Scientist: The target is a nuclear transport factor 2 family protein from a Betaproteobacteria bacterium: MLVALLVVGCSRTDPEKALRAAVAEMESAVKARDNARLMNFLASDFSRSGAGGMTKDEARRTVGAVFLTNPNIYVNATIRELEFTGSEAKVRITVIAGGGSGIIPERAQSWDFNTRWRFEKDKWWIERAEWTELL

The starting nanobody is: EVQLVESGGGLVQAGGSLRLSCAASGSGIIYLLMRWYRQAPGKQRELVASIYFGGDTDYVDSVKGRFTISRDNAENTLYLQMNSLKPEDTAVYYCWDYILDGGLHEYWGQGTQVTVSS

Predicted starting complex, target first:
Amino acid sequence: MLVALLVVGCSRTDPEKALRAAVAEMESAVKARDNARLMNFLASDFSRSGAGGMTKDEARRTVGAVFLTNPNIYVNATIRELEFTGSEAKVRITVIAGGGSGIIPERAQSWDFNTRWRFEKDKWWIERAEWTELL
Amino acid sequence: EVQLVESGGGLVQAGGSLRLSCAASGSGIIYLLMRWYRQAPGKQRELVASIYFGGDTDYVDSVKGRFTISRDNAENTLYLQMNSLKPEDTAVYYCWDYILDGGLHEYWGQGTQVTVSS
């Protein structure tokens, strides 16, 4: 009981709980088509590396175009693996998304995201992401 | 399924011009991001130019002022106008499209050879 009160008063959070909350907030931002809220989870030096890769600005523009062209979005993000190393984390996320005219999405598409996060200034930031399309 | 076909490559003397085309097959295509890449023998594939959904463009420094990326949405075609060509522009040129076509997909073309002789 005393230990729980001290933990609450110190502003510290369970890193796993914080990361799961961050993923849930990103999912919520996508559902609301709120690009600014979604981009706030990306570090300023964010990148998808390699040919076909993207900087944060390119990701923002691309996601913005997706939101403009899809008035209704269904999305589900499921954490598959979560690994912490000091102030860094690796999080593998399966994302299923689709769009439609007010009925269940006509077609769903899925991805496997491998994300690398860092803890900085009391917050978890995505610094790197790789993804592959699933059928 | 979208297929990308490049054309317009060839042999040209230094100082000359070429216009590359990349035609997409398919219907209901929304272009989110379109790019040209190039790969010289023994080198890694490098970004040349990008055009965004809103029409803004970016170029690698070595081609700024010489190359122009553009698109024709009615013809589903991406272009690269290459002027003042130099021998170091010799490469296989590839188009890359990030597309919404019933899903969110990226596609590569097969490439077209550009050879600039001195």

Where do they meet?

Colleague: Numbering each chain sequentially, the site spans the target's helical stretch from D57 to T69, loop residues including R48 and G52, and strand residues including Q109 and E133. All structures and outcomes here are predictions, and experiments might show something different.

Scientist: The first design changes L to F at position 104 and E to L at position 106, in CDR3. L104 touches target W111 and makes a backbone hydrogen bond to Q109; E106 pairs with target R48.

Colleague: It ranks far below the start, with no reliable placement on the target. Losing the salt bridge may contribute, but the mutations aren't separated.

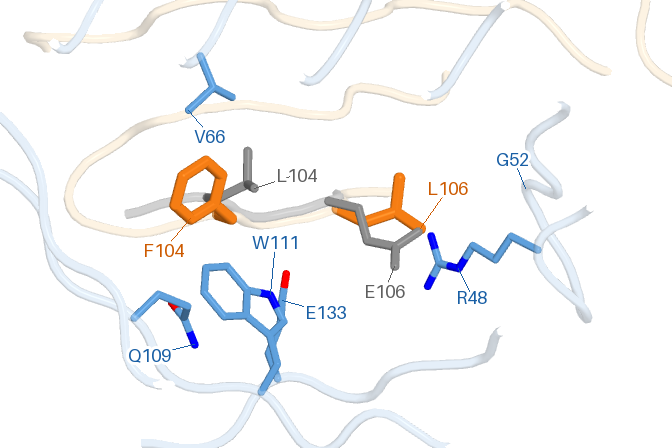
Positions 104 (L to F) and 106 (E to L), old side chains gray and new orange, with target residues including R48, Q109 and W111 blue. In every panel, a dashed line is a polar contact in that particular model; some don't hold up in repeat predictions, and the text doesn't count them.

Scientist: What about I to V at position 30 and Y to R at position 98? I30 in CDR1 rests on target T69, and Y98 in CDR3 on target M54 and T62.

Colleague: The modelled interaction gets weaker. V30 only grazes the target. R98 hydrogen-bonds to target T62 and the G52 backbone, but approaches target R48, so repulsion may offset those bonds.

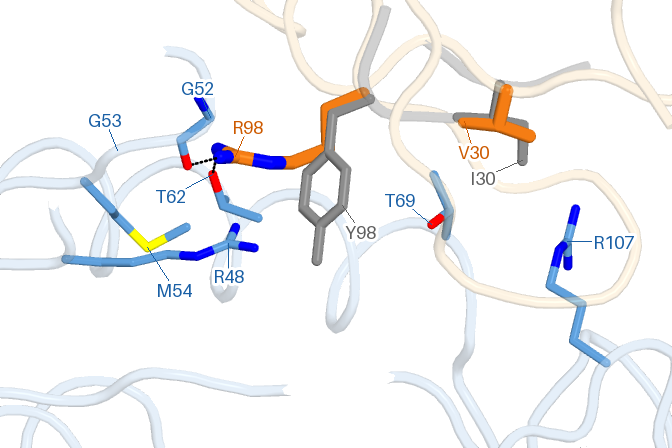
Positions 98 (Y to R) and 30 (I to V), with target R48, G52, T62 and T69.

Scientist: In CDR2, take Y to L at position 52 and F to L at position 53. Y52 lies against target E58 and R61, hydrogen-bonding to E58; F53 covers target A65 and T69.

Colleague: That ranks lower. L52 keeps only the R61 contact, and L53 hardly reaches A65. Broad aromatic rings probably cover this helix better.

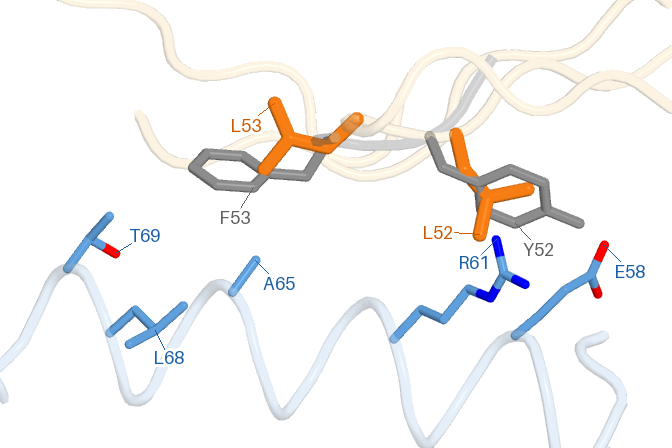
Positions 52 (Y to L) and 53 (F to L), with target E58, R61, A65 and T69.

Scientist: And L to Q at position 100 with L to I at position 104? In CDR3, L100 brushes target T69 and N70, while L104 meets target Q109 and W111.

Colleague: This ranks higher and becomes the incumbent, the design that subsequent mutations build on. Q100 hydrogen-bonds to T69 and N70, suggesting an amide suits that polar spot. I104 keeps the backbone bond and contacts target V66 instead of W111. Either mutation could supply the gain.

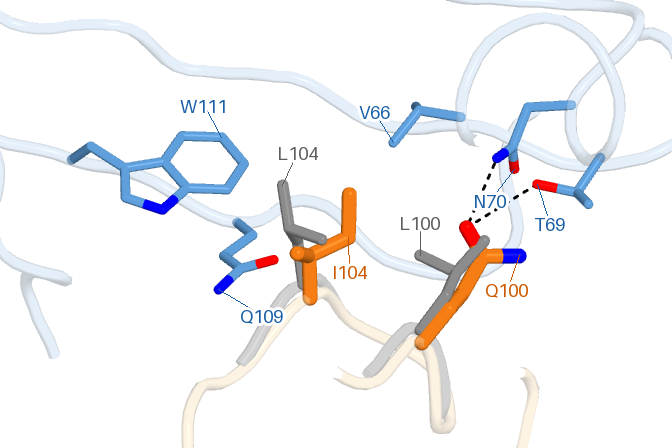
Positions 104 (L to I) and 100 (L to Q), with target V66, T69, N70 and Q109.

Scientist: Consider G to A at position 103 and I to K at position 104. G103 skims target Q109; I104 has its V66 contact and backbone bond.

Colleague: The pair is predicted to impair binding. A103 makes only faint contact, and K104 loses both interactions. Lysine's charge likely suits the nonpolar V66 surface poorly.

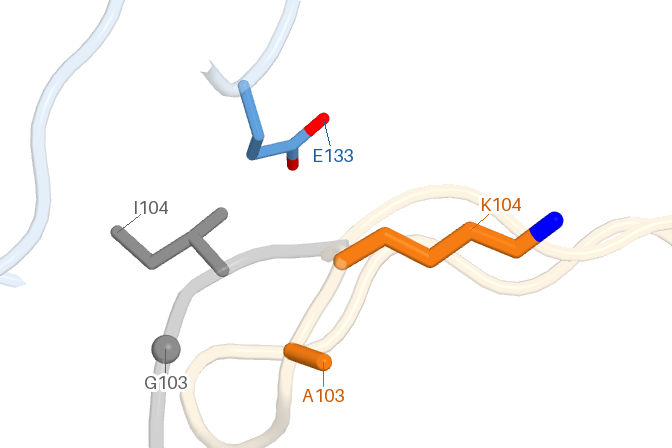
Positions 104 (I to K) and 103 (G to A), with target E133 and the old binder overlaid on the new pose.

Scientist: How about R to F at position 35 and D to T at position 56? R35 in CDR1 salt-bridges target E58 and hydrogen-bonds to the G53 backbone. D56 in CDR2 lightly touches target R61.

Colleague: The design ranks much lower, without a dependable pose. Phenylalanine can make neither of arginine's polar interactions, a plausible cause, though T56 may contribute.

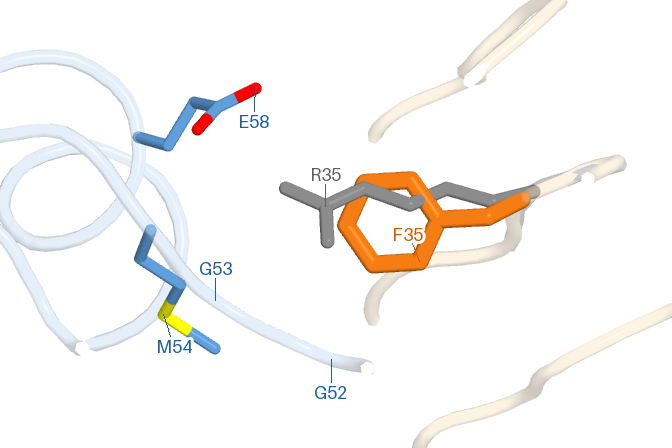
R to F at position 35, overlaid on the earlier pose, with target G53 and E58.

Scientist: Next is Y to W at position 98 with I to T at position 104. In the incumbent, Y98 touches target M54 and T62 and hydrogen-bonds to W131; I104 sits on target V66.

Colleague: Predicted binding weakens. W98 contacts the same residues without the hydrogen bond. T104 keeps the backbone bond to target Q109 but loses V66, perhaps because threonine is smaller and more polar.

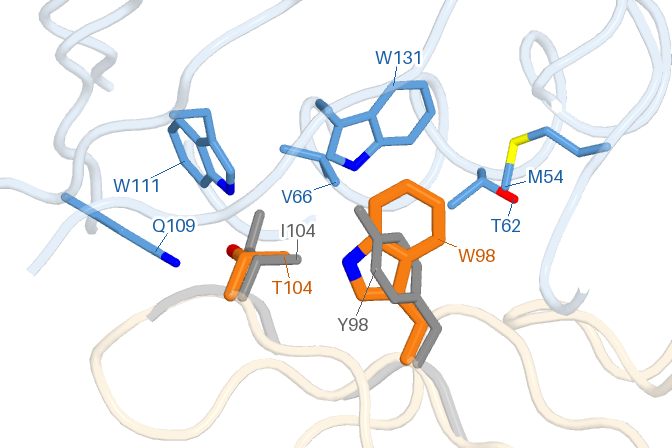
Positions 98 (Y to W) and 104 (I to T), with target M54, T62, V66 and W131.

Scientist: Suppose we combine I to V at position 30, S to R at position 50, Y to L at position 52 and H to S at position 105. On the target, I30 touches T69, S50 grazes E58, Y52 covers E58 and R61, and H105 hydrogen-bonds to E133.

Colleague: It falls far below the incumbent, and no convincing complex emerges. Shortening several contacting side chains may remove too much support.

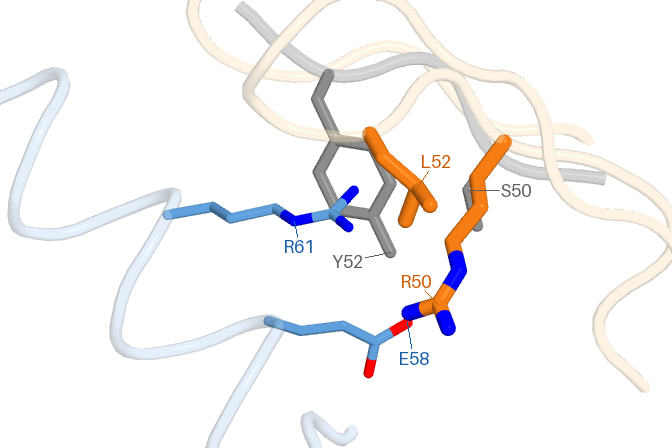
Positions 52 (Y to L) and 50 (S to R), overlaid on the earlier pose, with target E58 and R61.

Scientist: What follows from D to Y at position 56 and Y to G at position 98? D56 brushes target R61; Y98 meets target M54, T62 and W131.

Colleague: A much lower ranking, with the pose uncertain. Glycine removes the side chain and may loosen CDR3, while tyrosine removes a negative charge near R61.

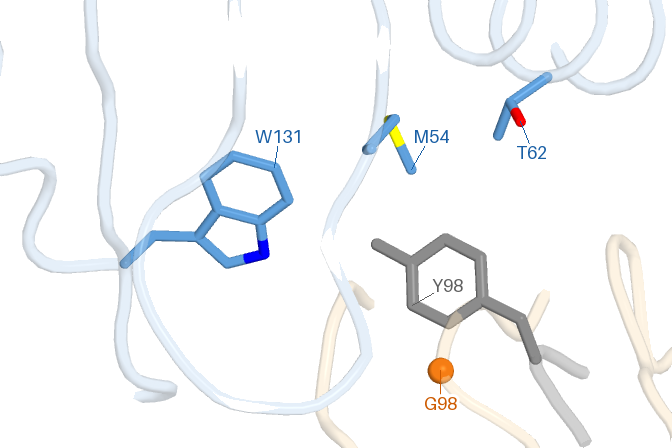
Y to G at position 98, with target M54, T62 and W131.

Scientist: Now Y to L at position 52 with Y to R at position 98, replacing the rings against target E58 and R61, and M54 and T62, respectively?

Colleague: Together they are predicted to impair binding severely, leaving no trustworthy pose. Each has appeared in a lower-ranking design, so reduced helix coverage and charge repulsion may add up.

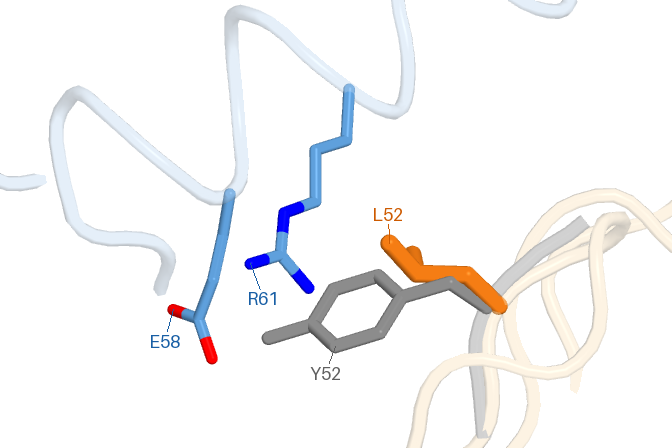
Y to L at position 52, overlaid on the earlier pose, with target E58 and R61.

Scientist: Another design has L to M at position 32, Y to R at position 52, D to G at position 58 and G to R at position 103. L32 touches target A65 and V66, and Y52 target E58 and R61. Binder D58 and G103 graze target R61 and Q109, respectively.

Colleague: It ranks far lower and cannot be placed reliably. Adding arginine while removing an acid near R61 could be unfavorable, though no single mutation can be blamed.

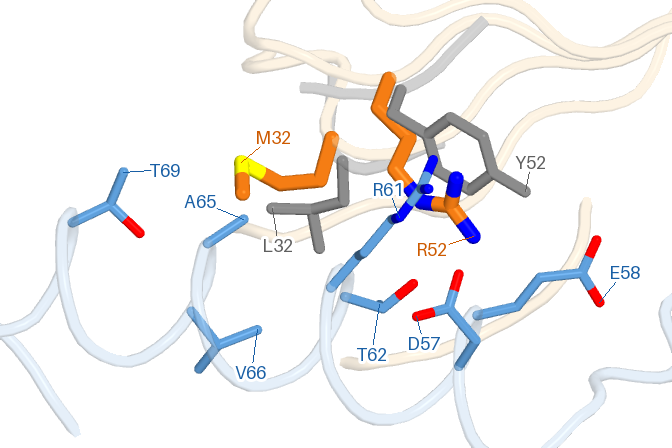
Positions 52 (Y to R) and 32 (L to M), overlaid on the earlier pose, with target E58, R61, A65 and V66.

Scientist: And L to H at position 33 with W to Q at position 96? L33 in CDR1 skims target M54 and T62; W96 in CDR3 lies on target G52.

Colleague: The modelled interaction gets weaker. H33 gains a hydrogen bond to T62, but Q96 has no lasting contact. A flat ring may suit the exposed glycine backbone better.

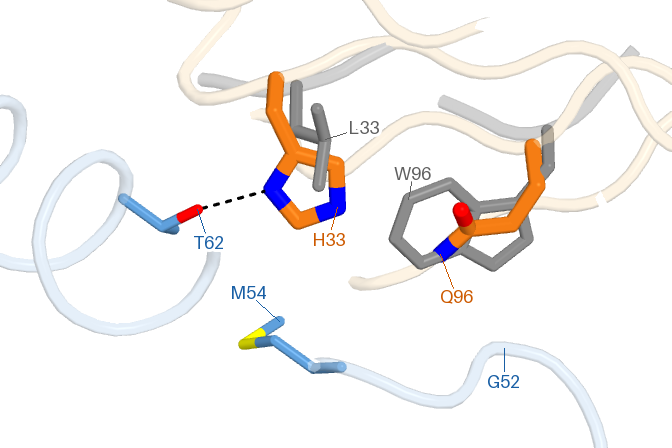
Positions 33 (L to H) and 96 (W to Q), with target G52, M54 and T62.

Scientist: Take Y to F at position 52 and G to L at position 54. Y52 hydrogen-bonds to target E58, while binder G54 has no consistent contact.

Colleague: This is predicted to improve binding and becomes the incumbent. F52 still covers target E58 and R61, so the hydroxyl appears dispensable. L54 grazes target L68, and binder F53 now packs there too. Wider nonpolar coverage may outweigh the lost hydrogen bonds, including binder Y98's to target W131.

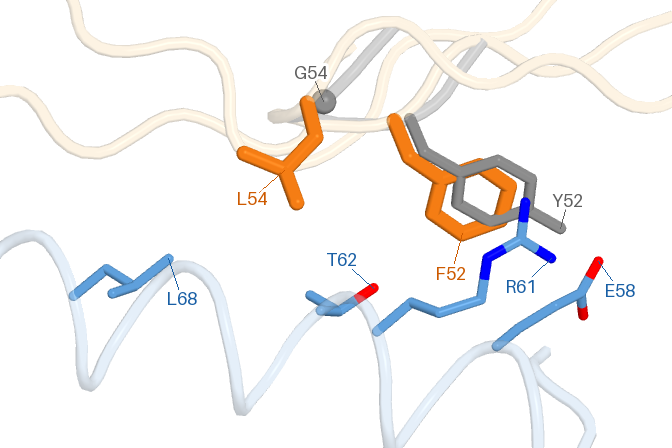
Positions 52 (Y to F) and 54 (G to L), with target E58, R61 and L68.

Scientist: What of L to G at position 33, Y to K at position 98, G to L at position 103 and H to R at position 105? Y98 contacts target M54 and T62, which L33 brushes. G103 skims target R107 and Q109; H105 hydrogen-bonds to target E133.

Colleague: The ranking drops sharply, with no credible pose. Removing leucine and introducing lysine may leave M54 without a nonpolar partner.

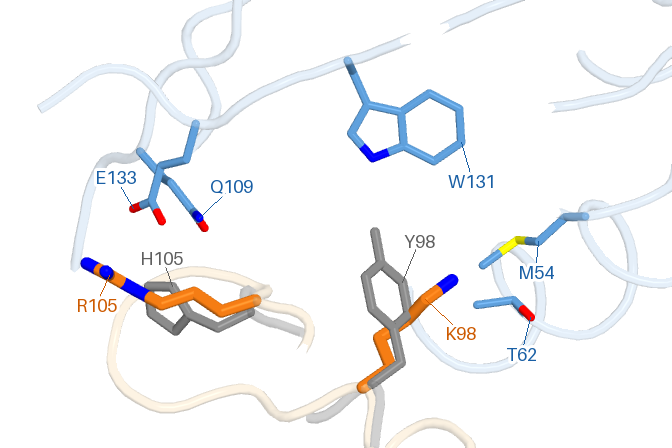
Positions 98 (Y to K) and 105 (H to R), overlaid on the earlier pose, with target M54, T62 and E133.

Scientist: Then I to L at position 29, Y to I at position 98, G to V at position 103 and H to R at position 105? I29 in CDR1 has no stable contact. On the target, Y98 meets M54 and T62, G103 grazes R107 and Q109, and H105 bonds to E133.

Colleague: The modelled interaction gets stronger, giving a new incumbent. R105 forms a salt bridge with E133, and V103 settles against R107 and Q109. L29 remains uninvolved, I98 makes only light contact, and Q100 loses its bond to target T69. The new charge pair and packing plausibly compensate, though neither is isolated.

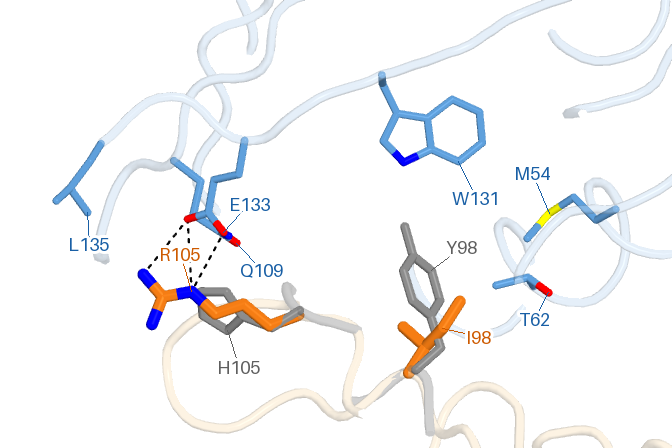
Positions 105 (H to R) and 98 (Y to I), with target M54, T62 and E133.

Scientist: Consider F to G at position 53, L to V at position 54, W to L at position 96 and I to T at position 104. On the target, F53 covers A65, L68 and T69, L54 brushes L68, W96 meets G52, and I104 contacts V66 and Q109.

Colleague: That design ranks far lower, its placement unresolved. Every mutation shrinks a nonpolar side chain, probably stripping away packing across the site.

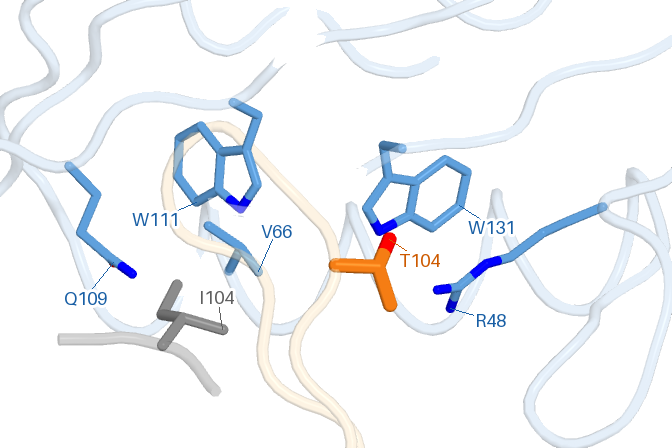
I to T at position 104, overlaid on the earlier pose, with target V66, Q109 and W111.

Scientist: Which design leads overall?

Colleague: The incumbent carrying L29, F52, L54, I98, Q100, V103, I104 and R105. It ranks far above the start, with a confidently predicted interface: EVQLVESGGGLVQAGGSLRLSCAASGSGLIYLLMRWYRQAPGKQRELVASIFFLGDTDYVDSVKGRFTISRDNAENTLYLQMNSLKPEDTAVYYCWDIIQDGVIREYWGQGTQVTVSS

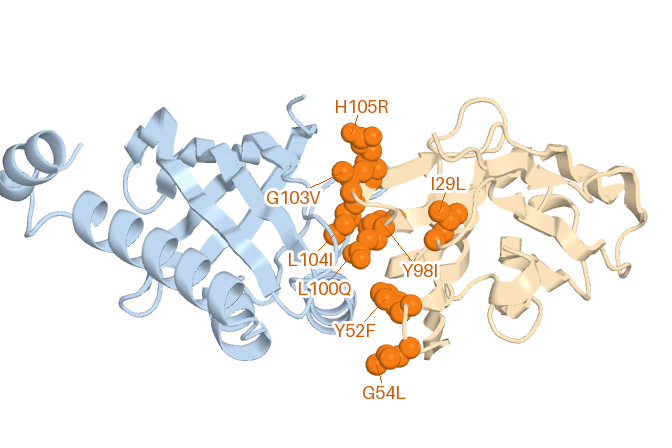
The final complex, target pale blue and binder pale orange, with side chains that differ from the start as orange spheres.

Scientist: So what does this target want?

Colleague: The predictions favor nonpolar coverage of its helix: aromatic rings at binder positions 52 and 53, and aliphatic side chains at 30, 32 and 104. Binder W96, Y37 and W108 meet the target loop at A51 and G52, while V103 covers target R107 and Q109.

Around that, they favor complementary polar partners: binder R35 with target E58, D56 and D58 with target R61, Q100 with target N70, R105 with target E133, and E106 with target R48.

Binder position 98 accepts tyrosine or isoleucine, whereas designs with a positive charge, glycine or tryptophan there rank lower. The predictions also discourage removing the rings at 52, 53 or 96, making 104 polar, or removing the charges at 35 or 106. Because the mutations come in groups, each preference remains an inference.